# Reshaping an antibody against a DUF6471 protein

The starting design is an antibody Fv that sits across a charged, largely helical patch of its target, a DUF6471 domain-containing protein from Alphaproteobacteria. Nothing here is measured in a lab: structures and binding effects alike are computational predictions.

Target sequence: MIVFIMVNIIYIVPLSHRRCKMPNQSDWEAKAANILKSQLKLKGVSYAKLAELIGDKEPNVRNKLSRGKFSAAYLFQCLNSLGVSDLRLG

Starting design: VH: EVKLEESGGGLVQPGGSMKLSCAASGFTFSKFRMNWVRQSPEKGLEWVAEIDSKSYKYAIYYAESVKERFTILRDDSKSSVYLQMNSLRAEDTGIYYCSRDKGDIDDEDDDDTAVWGAGTTVTVSS VL: DIQMTQSPTSLSASVGETVTITCRTSENTDGDLTWYQQKQGKSPQVLVYNADELADGVPSRFSGSGSGTQYSLKINSLQPEDFGTYYCQHDYSLSKTFGGGTKLEIK

Modelled complex:
């Protein structure tokens, strides 16, 4: 059972015997990475192409998306380069 | 043990050429990004060139100060990286280090520890 | 290229003191910053990756912090073996720039 807290909607996704808990910092980092990965998938953009668009190297982009430890500014830069003007978080 | 061993340095006149070599052992060389970094009393540590692994199509990057004069090369079959230096200038004088940094990123336990060689000295002097 | 301003250029401190070395970048490097230690006559050795992740085998008295354009390396309870020169390096964008170095002398 995986417990998620979405920005606009709170719901519980049971995954086993876990007690309901608020996501910790690493859970939010994973969500941030997954949101960006989902936008890449939706736009059909590879990590290599994203790196080109933001002026970085593909291994560096992969490292950031793997760690999820990037700033909101980095996220906005990436979303802007993908042409994403709005984002549904729930 | 991860080991990098540079060679090929020496004395060269301005305008000359020189090729440095770096032999690697103790790791899967083809999975790692490789760099040349130089050091001088005037500039301290200065990144020179980078060549990515096969997974990143051997992408190459240069510092502006060496662009169009230096060429980085790698040969995965020999676990080696090279630096061809042309049109050498006095400011190219220094100790040249070979280093590895990022390995190919996946969810497996890759050792991303940076490792540097002992360096080889290049002296550009008339 | 992203400019790296490292301070202080040199410092002298006693065993047991705590020191902080800073690295300021001209543009956001978003935590893609590595700290190195170089001892006399040796090549650099990594201390901290990704601004705040301690490399294997490095004593816990070392710590890194910072984000954006401001980064710090803190050394608690200085030991005699900590003398040497410390460098920061970013790996954000298409180049990798080193700071000018900080020479740490232990009394």
């Amino acid at each position: 059972m995986i417990v998620f807290i979405m920005v606009n909607i709170i719901y519980i996704v049971p995954l086993s015997h876990r007690r309901c808990k608020m996501p910790n910092q690493s859970d939010w980092e994973a969500k941030a990475a997954n949101i960006l990965k989902s936008q890449l998938k939706l736009k059909g953009v590879s990590y290599a192409k994203l790196a080109e668009l933001i002026g970085d190297k593909e291994p560096n982009v992969r490292n950031k998306l793997s760690r999820g430890k990037f700033s909101a500014a980095y996220l906005f830069q990436c979303l802007n380069s993908l042409g994403v003007s709005d984002l549904r978080l729930g | 043990e991860v080991k990098l061993e540079e060679s090929g340095g020496g004395l060269v006149q301005p305008g000359g050429s020189m090729k440095l070599s770096c032999a690697a052992s103790g790791f899967t060389f083809s999975k790692f990004r490789m760099n040349w970094v130089r050091q001088s009393p005037e500039k301290g540590l200065e990144w020179v060139a980078e060549i990515d692994s096969k997974s990143y199509k051997y992408a190459i990057y240069y510092a502006e100060s060496v662009k169009e004069r230096f060429t980085i090369l790698r040969d995965d079959s020999k676990s080696s990286v090279y630096l061809q230096m042309n049109s050498l200038r006095a400011e190219d004088t220094g100790i040249y280090y070979c280093s590895r940094d990022k390995g190919d990123i996946d969810d497996e336990d890759d050792d991303d520890t940076a490792v540097w060689g002992a360096g080889t000295t290049v002296t550009v002097s008339s | 290229d992203i400019q790296m301003t490292q301070s202080p250029t040199s410092l002298s401190a006693s065993v047991g003191e705590t020191v902080t070395i800073t690295c300021r970048t001209s543009e956001n490097t978003d935590g893609d910053l590595t700290w190195y230690q170089q001892k006399q006559g040796k090549s650099p050795q990594v201390l901290v990756y990704n601004a705040d992740e301690l490399a294997d085998g490095v004593p816990s008295r070392f710590s890194g912090s910072g984000s954006g354009t401001q980064y710090s390396l803190k050394i608690n309870s200085l030991q005699p073996e900590d003398f040497g020169t410390y460098y920061c390096q970013h790996d954000y964008s298409l180049s990798k720039t080193f700071g000018g170095g900080t020479k740490l002398e232990i009394k």

Numbering is sequential along each chain. Antibody residues carry a VH or VL prefix, and all others belong to the target.

Acidic side chains on the antibody meet the target's positive charges. VH Glu50 and VL Asp91 form salt bridges with Lys57, VL Asp30 and VL Asp32 with Lys64, and VL Glu53 with Arg67. VH Tyr56 lies against Glu58, Pro59 and Arg62, while CDR-L3 reaches the loop at Gly55 and Asp56. Each mutant is built from, and compared with, the best design so far: the incumbent.

1. If VL Asn50Tyr and VL Ser93Lys are made, does binding suffer? No, predicted binding improves, and this mutant becomes the incumbent. VL Tyr50 keeps the contact with Arg67 and adds a hydrogen bond to Asn63. As the pose shifts, VL Lys93 trades the serine's hydrogen bonds to Gly55 and Asp56 for packing against Asp56 and Tyr74, a hydrogen bond to Gln77 and a backbone bond to Asn60. Longer reach may help at both sites, but neither change can be credited alone.

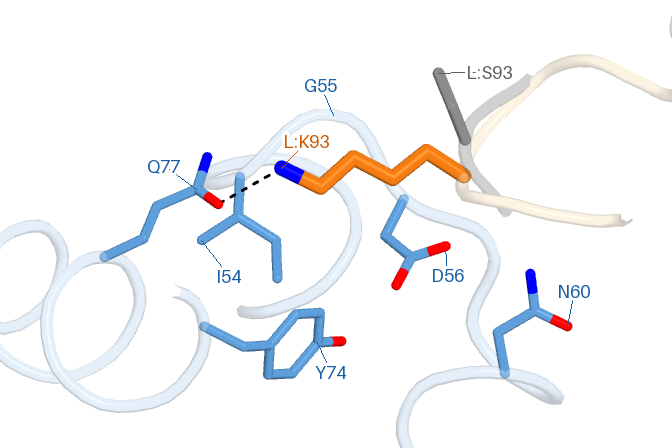
VL Ser93Lys near Asp56, Asn60, Tyr74 and Gln77, with the old binder overlaid on the new pose, the old side chain gray, the new one orange and target residues blue. Each close-up shows one of several predicted models, with close polar atoms joined by dashes; only those that persist from model to model count as bonds in the text.

2. What is the impact of VL Glu53Asn on binding strength? Predicted strength falls sharply, and the incumbent stays. The glutamate forms a salt bridge with Arg67, whereas the mutant cannot be placed reliably on the target. Asparagine is shorter and neutral, so the lost charge pairing is the likely cause.

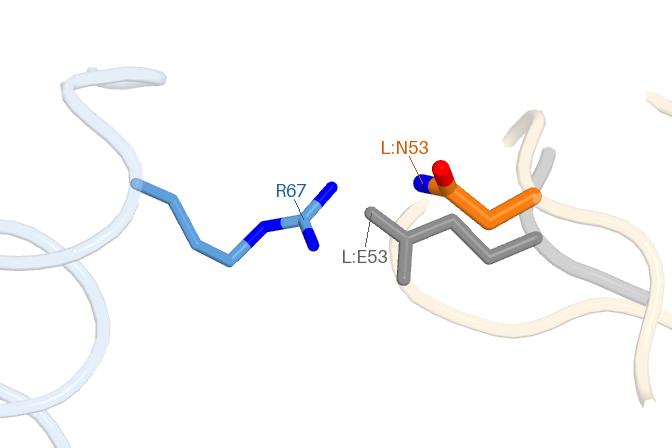
VL Glu53Asn beside the target's Arg67.

3. How does a mutant with VH Tyr56Trp and VH Asp110Trp compare with the incumbent? It is predicted to underperform badly and is dropped. VH Tyr56 rests on Glu58 and Pro59 and hydrogen-bonds to Arg62, while VH Asp110 has no lasting contact. Tryptophan is bulkier than tyrosine and lacks its hydroxyl, which could spoil that fit. The mutant's pose is uncertain, though, and either change could be responsible.

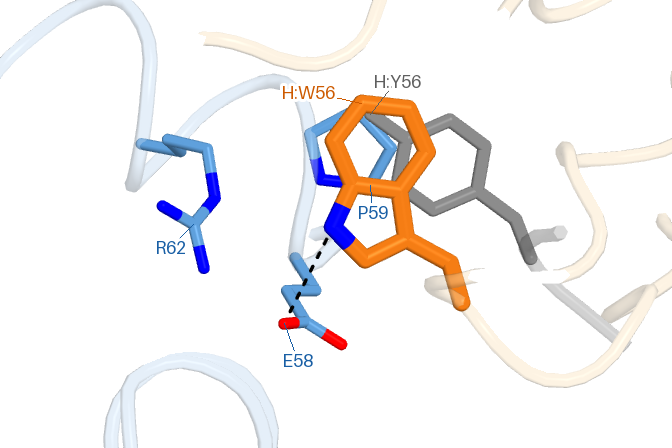
VH Tyr56Trp with the target's Glu58, Pro59 and Arg62.

4. Does VL Tyr50Gln help or hurt? It hurts predicted binding greatly, so the tyrosine stays. That residue lies against Arg67 and hydrogen-bonds to Asn63, but with glutamine no dependable pose emerges. Losing the ring cannot be the whole story, since the starting asparagine also packs against Arg67. Glutamine's particular length and flexibility may suit the site poorly.

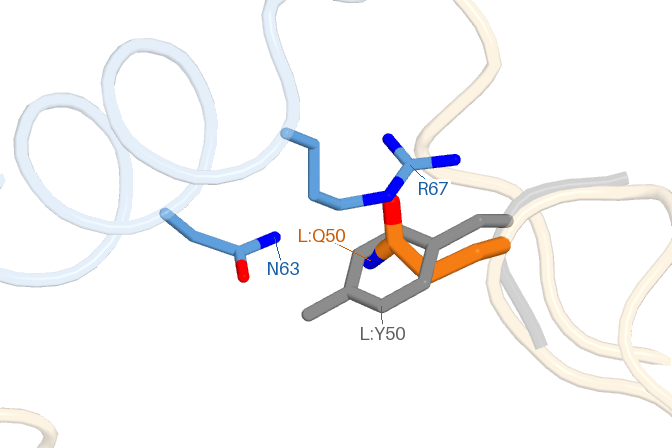
VL Tyr50Gln near Asn63 and Arg67, with the mutant overlaid on the earlier pose.

5. Does VL Tyr92Arg leave binding unchanged? No, predicted binding goes up, making this the incumbent. The tyrosine by now only grazes Tyr74, whereas arginine packs against it and forms a salt bridge with Asp56. A long, positive side chain seems well suited to an acid and a ring lying close together. The pose shifts, pairing VH Asp106 with Arg62 and giving VH Ile105 a backbone hydrogen bond to Asn63, although VL Lys93 loses its packing and its bond to Asn60.

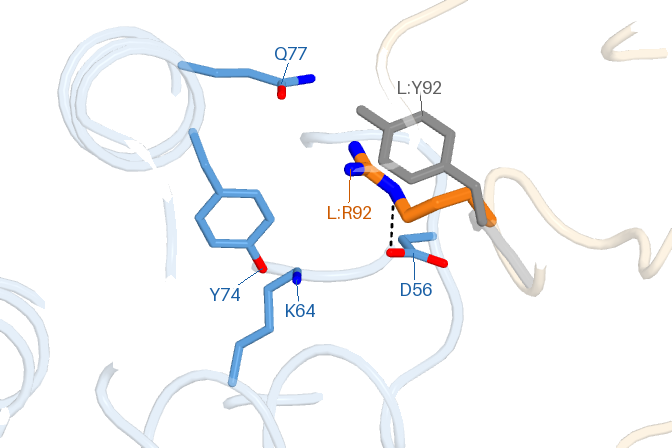
VL Tyr92Arg among Asp56, Lys64, Tyr74 and Gln77, with the old binder overlaid on the new pose.

6. Would binding suffer with VH Asp106Lys and VL Asp32Asn? Yes, it is predicted to weaken, and neither is kept. VH Asp106 pairs with Arg62, but lysine, which shares arginine's charge, finds no steady partner. VL Asn32 keeps just a hydrogen bond to Lys64 in place of a salt bridge. Removing the aspartate's like-charge encounter with Asp56 apparently does not repay the combined losses.

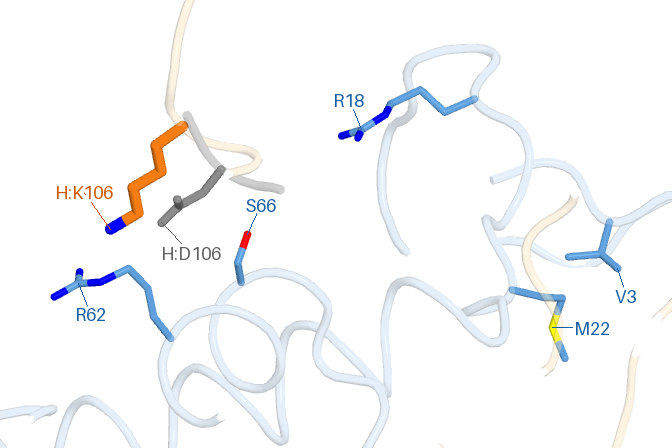
VH Asp106Lys with the target's Arg18, Met22, Arg62 and Ser66.

7. What do VL Tyr50Asn and VL Lys96Arg do to binding strength? Computed strength decreases, and the incumbent holds. Asparagine retains the tyrosine's contact with Arg67 and hydrogen-bonds to Asn63. Where VL Lys96 merely brushes Lys57, arginine brings its positive charge close. Repulsion there, the missing ring, or both may explain the decline.

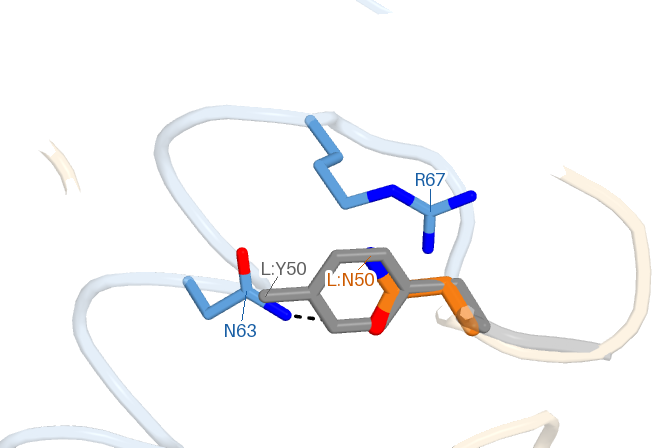
VL Tyr50Asn beside the target's Asn63 and Arg67.

8. How does VL Lys93Asn fare against the incumbent? It roughly matches it in predicted binding, and the lysine is retained. Both residues only skim Gly55 and Asp56, suggesting that this side chain matters little in the current pose. The salt bridge from VH Asp106 to Arg62 disappears without evident cost.

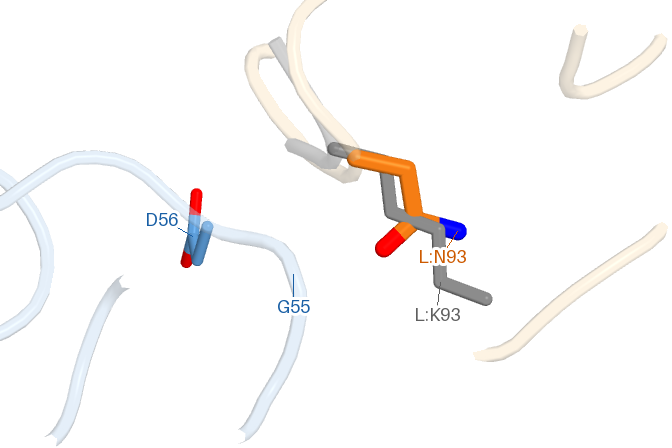
VL Lys93Asn beside the target's Gly55 and Asp56.

9. Does VL Asp30Asn help or hurt? It hurts severely in the prediction and is discarded. The aspartate makes a salt bridge and a backbone hydrogen bond with Lys64, bonds to both the side chain and backbone of Ser71, and rests against Tyr74. The mutant has no convincing pose. Asparagine is nearly the same size, which points to the charged carboxylate as the feature that matters.

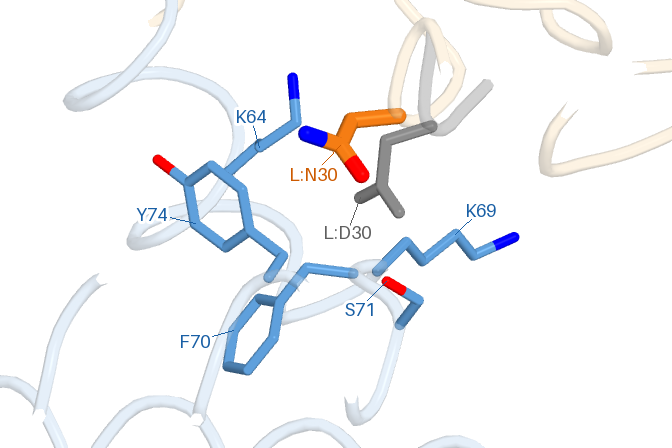
VL Asp30Asn among the target's Lys64, Ser71 and Tyr74.

10. Do VH Ile105Gly and VL Arg92Tyr leave binding unchanged? No, modelled binding goes down, so the incumbent remains. Glycine gives up the isoleucine's packing against Met22, Asn63 and Arg67, along with its backbone bond to Asn63. Tyrosine forfeits the salt bridge to Asp56 and hardly reaches Tyr74, and the pose shifts. Because this undoes an earlier gain, the glycine's own cost is unclear.

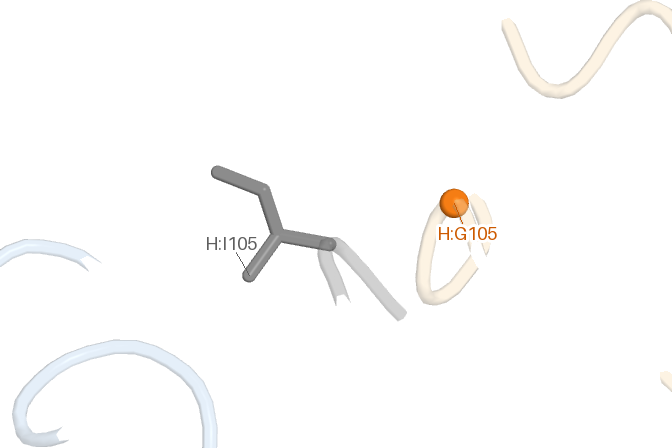
VH Ile105Gly, with the old binder overlaid on the new pose and no target residue near enough to draw.

11. If VL Arg92Gly is made, does binding suffer? Yes, it is expected to, and arginine stays. With no side chain, glycine loses the pairing with Asp56 and the packing against Tyr74, leaving only glancing contact with Asp56 and Asn60. VL Asp30 also loses its salt bridge and backbone bond to Lys64, so the arginine may help hold neighbouring contacts in place.

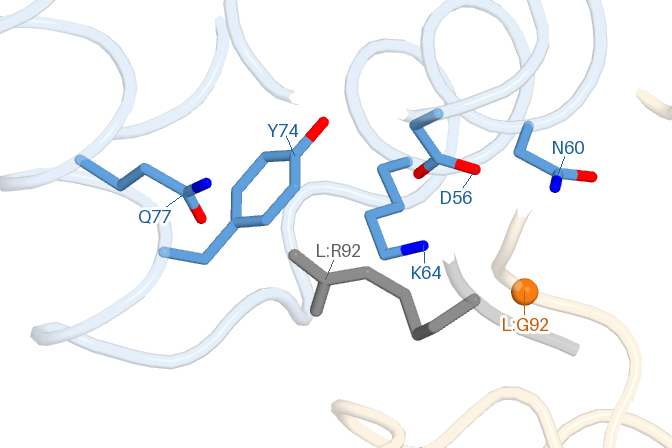
VL Arg92Gly with the target's Asp56, Asn60, Lys64 and Tyr74.

12. What impact do VH Tyr56Ile and VL Asp30Val have on binding strength? Predicted strength drops steeply, and both are rejected. Isoleucine cannot reproduce the tyrosine's side-chain hydrogen bonding at Arg62, and valine offers no charge or polar group to Lys64 and Ser71. Either loss could matter, but the mutant settles into no reliable pose and the effects cannot be separated.

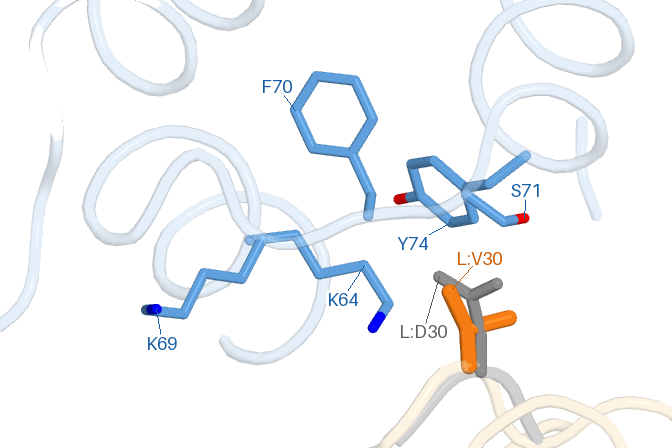
VL Asp30Val near Lys64, Ser71 and Tyr74, with the mutant overlaid on the earlier pose.

13. How does VL Asp30Thr compare with the incumbent? It is predicted to fall far short, so the aspartate remains. Threonine manages a hydrogen bond to Lys64, but the salt bridge and the contacts with Ser71 and Tyr74 are gone. Losses elsewhere include VL Arg92's packing against Tyr74. As with asparagine, polarity without charge appears insufficient.

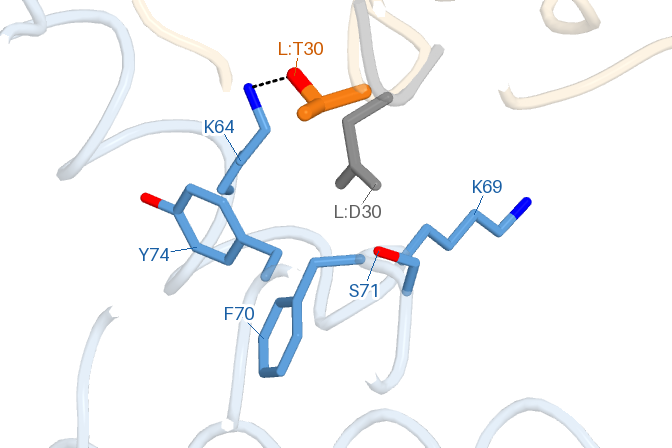
VL Asp30Thr among the target's Lys64, Ser71 and Tyr74.

14. Does VL Ser95Ala help or hurt? Neither: predicted binding is about the same, and the change is not adopted. Serine scarcely meets Lys57 and alanine makes no consistent contact, so the hydroxyl seems dispensable. A new hydrogen bond from VL Arg92 to Gln77 brings no clear benefit.

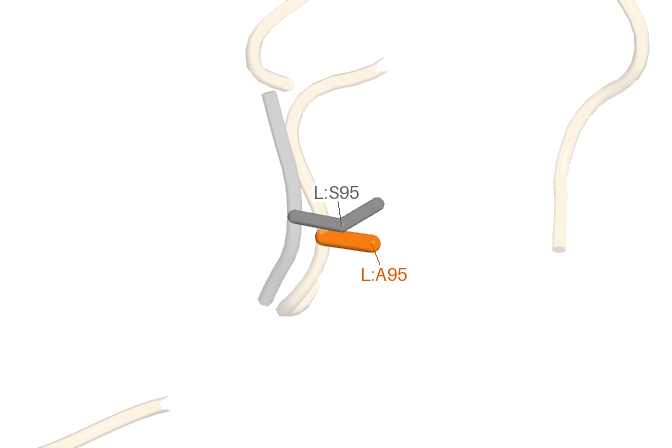
VL Ser95Ala, with no target residue near enough to draw.

15. Do VH Asp52Leu and VL Leu94Tyr leave binding unchanged? No, computed binding goes up, and this mutant takes over as incumbent. The aspartate hardly contacts Pro59, whereas leucine packs against its nonpolar ring. VL Tyr94 keeps the old contacts with Asp56 and Lys57, extends to Gly55 and hydrogen-bonds to the backbone of Asp56. Elsewhere, VH Arg33 bonds to Asn60 and VH Asp104 to Asn63, though VH Arg33 nears the like-charged Lys57 and VH Asp106 loses its salt bridge. Either change, or both, could drive the gain.

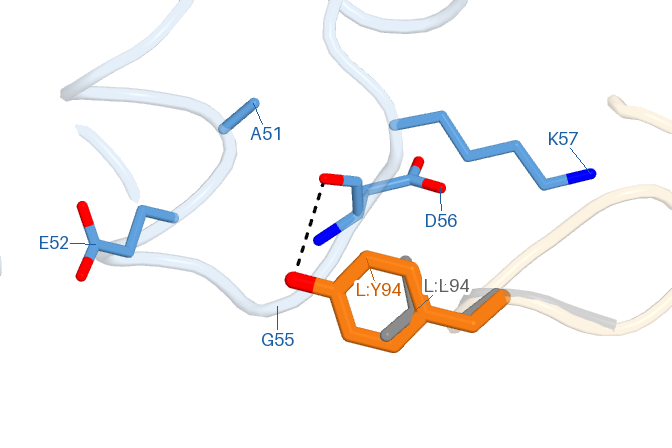
VL Leu94Tyr with the target's Gly55, Asp56 and Lys57.

16. Would binding suffer with VL Asp91Asn and VL Lys96Trp? Yes, the predicted loss is large, and the incumbent stands. Asparagine reduces the salt bridge with Lys57 to a hydrogen bond and holds Asn60 only through the backbone. Tryptophan, like the lysine before it, just grazes Lys57. The pose shifts, breaking the polar links from VL Arg92 and VL Tyr94 to Asp56. The lost salt bridge is a plausible cause, though tryptophan's bulk may contribute.

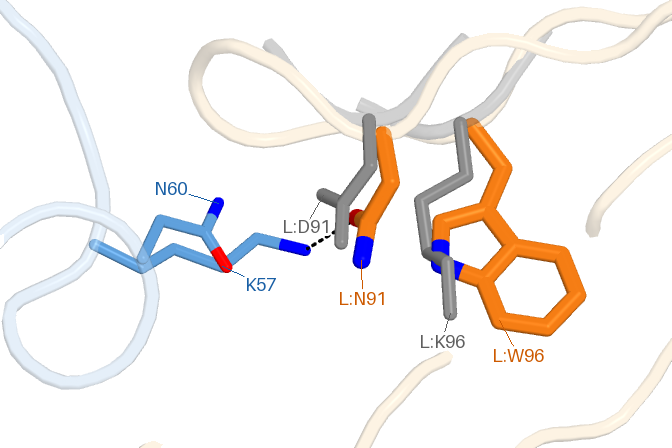
VL Asp91Asn and VL Lys96Trp near Lys57 and Asn60, with the old binder overlaid on the new pose.

The best design overall is mutant 15, which carries VH Asp52Leu, VL Asn50Tyr, VL Tyr92Arg, VL Ser93Lys and VL Leu94Tyr. It is predicted to bind far better than the start, with a confidently modelled interface.

Final design: VH: EVKLEESGGGLVQPGGSMKLSCAASGFTFSKFRMNWVRQSPEKGLEWVAEILSKSYKYAIYYAESVKERFTILRDDSKSSVYLQMNSLRAEDTGIYYCSRDKGDIDDEDDDDTAVWGAGTTVTVSS VL: DIQMTQSPTSLSASVGETVTITCRTSENTDGDLTWYQQKQGKSPQVLVYYADELADGVPSRFSGSGSGTQYSLKINSLQPEDFGTYYCQHDRKYSKTFGGGTKLEIK

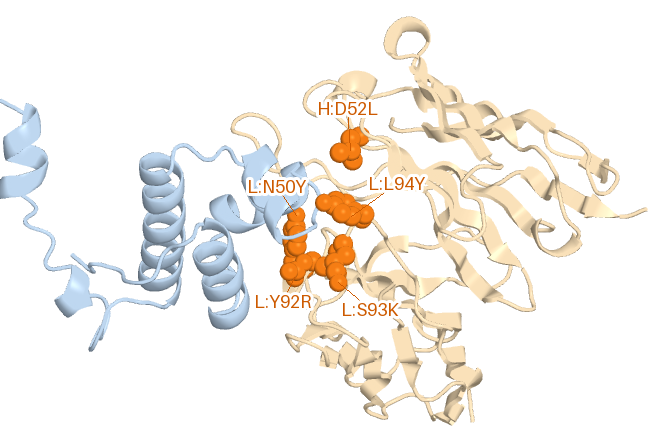
The whole final complex, with the target pale blue, the binder pale orange and side chains that differ from the start as orange spheres.

Against this target, the predictions favor matched charges above all: VL Asp30 at Lys64 and Ser71, VL Glu53 at Arg67, and VL Arg92 at Asp56 and Tyr74. Single changes support each of these. VL Asp91 at Lys57 and VL Asp32 at Lys64 fit the pattern on the weaker evidence of paired changes, while VH Glu50's salt bridge to Lys57 is untested.

Around those charges, the favored design packs closely, with VL Tyr50 on Arg67, VH Leu52 and VH Tyr56 on Pro59, VH Ile105 along Asn63 and Arg67, and VL Tyr94 over Gly55 to Lys57. Most of that evidence also comes in pairs. VL positions 93 and 95 tolerate the substitutions tried. The predictions argue against neutralizing the light chain's interface acids, even with similar polar residues, against glutamine at VL position 50, and against tyrosine or glycine at VL position 92. More tentatively, they discourage bringing extra positive charge close to Lys57 or Arg62.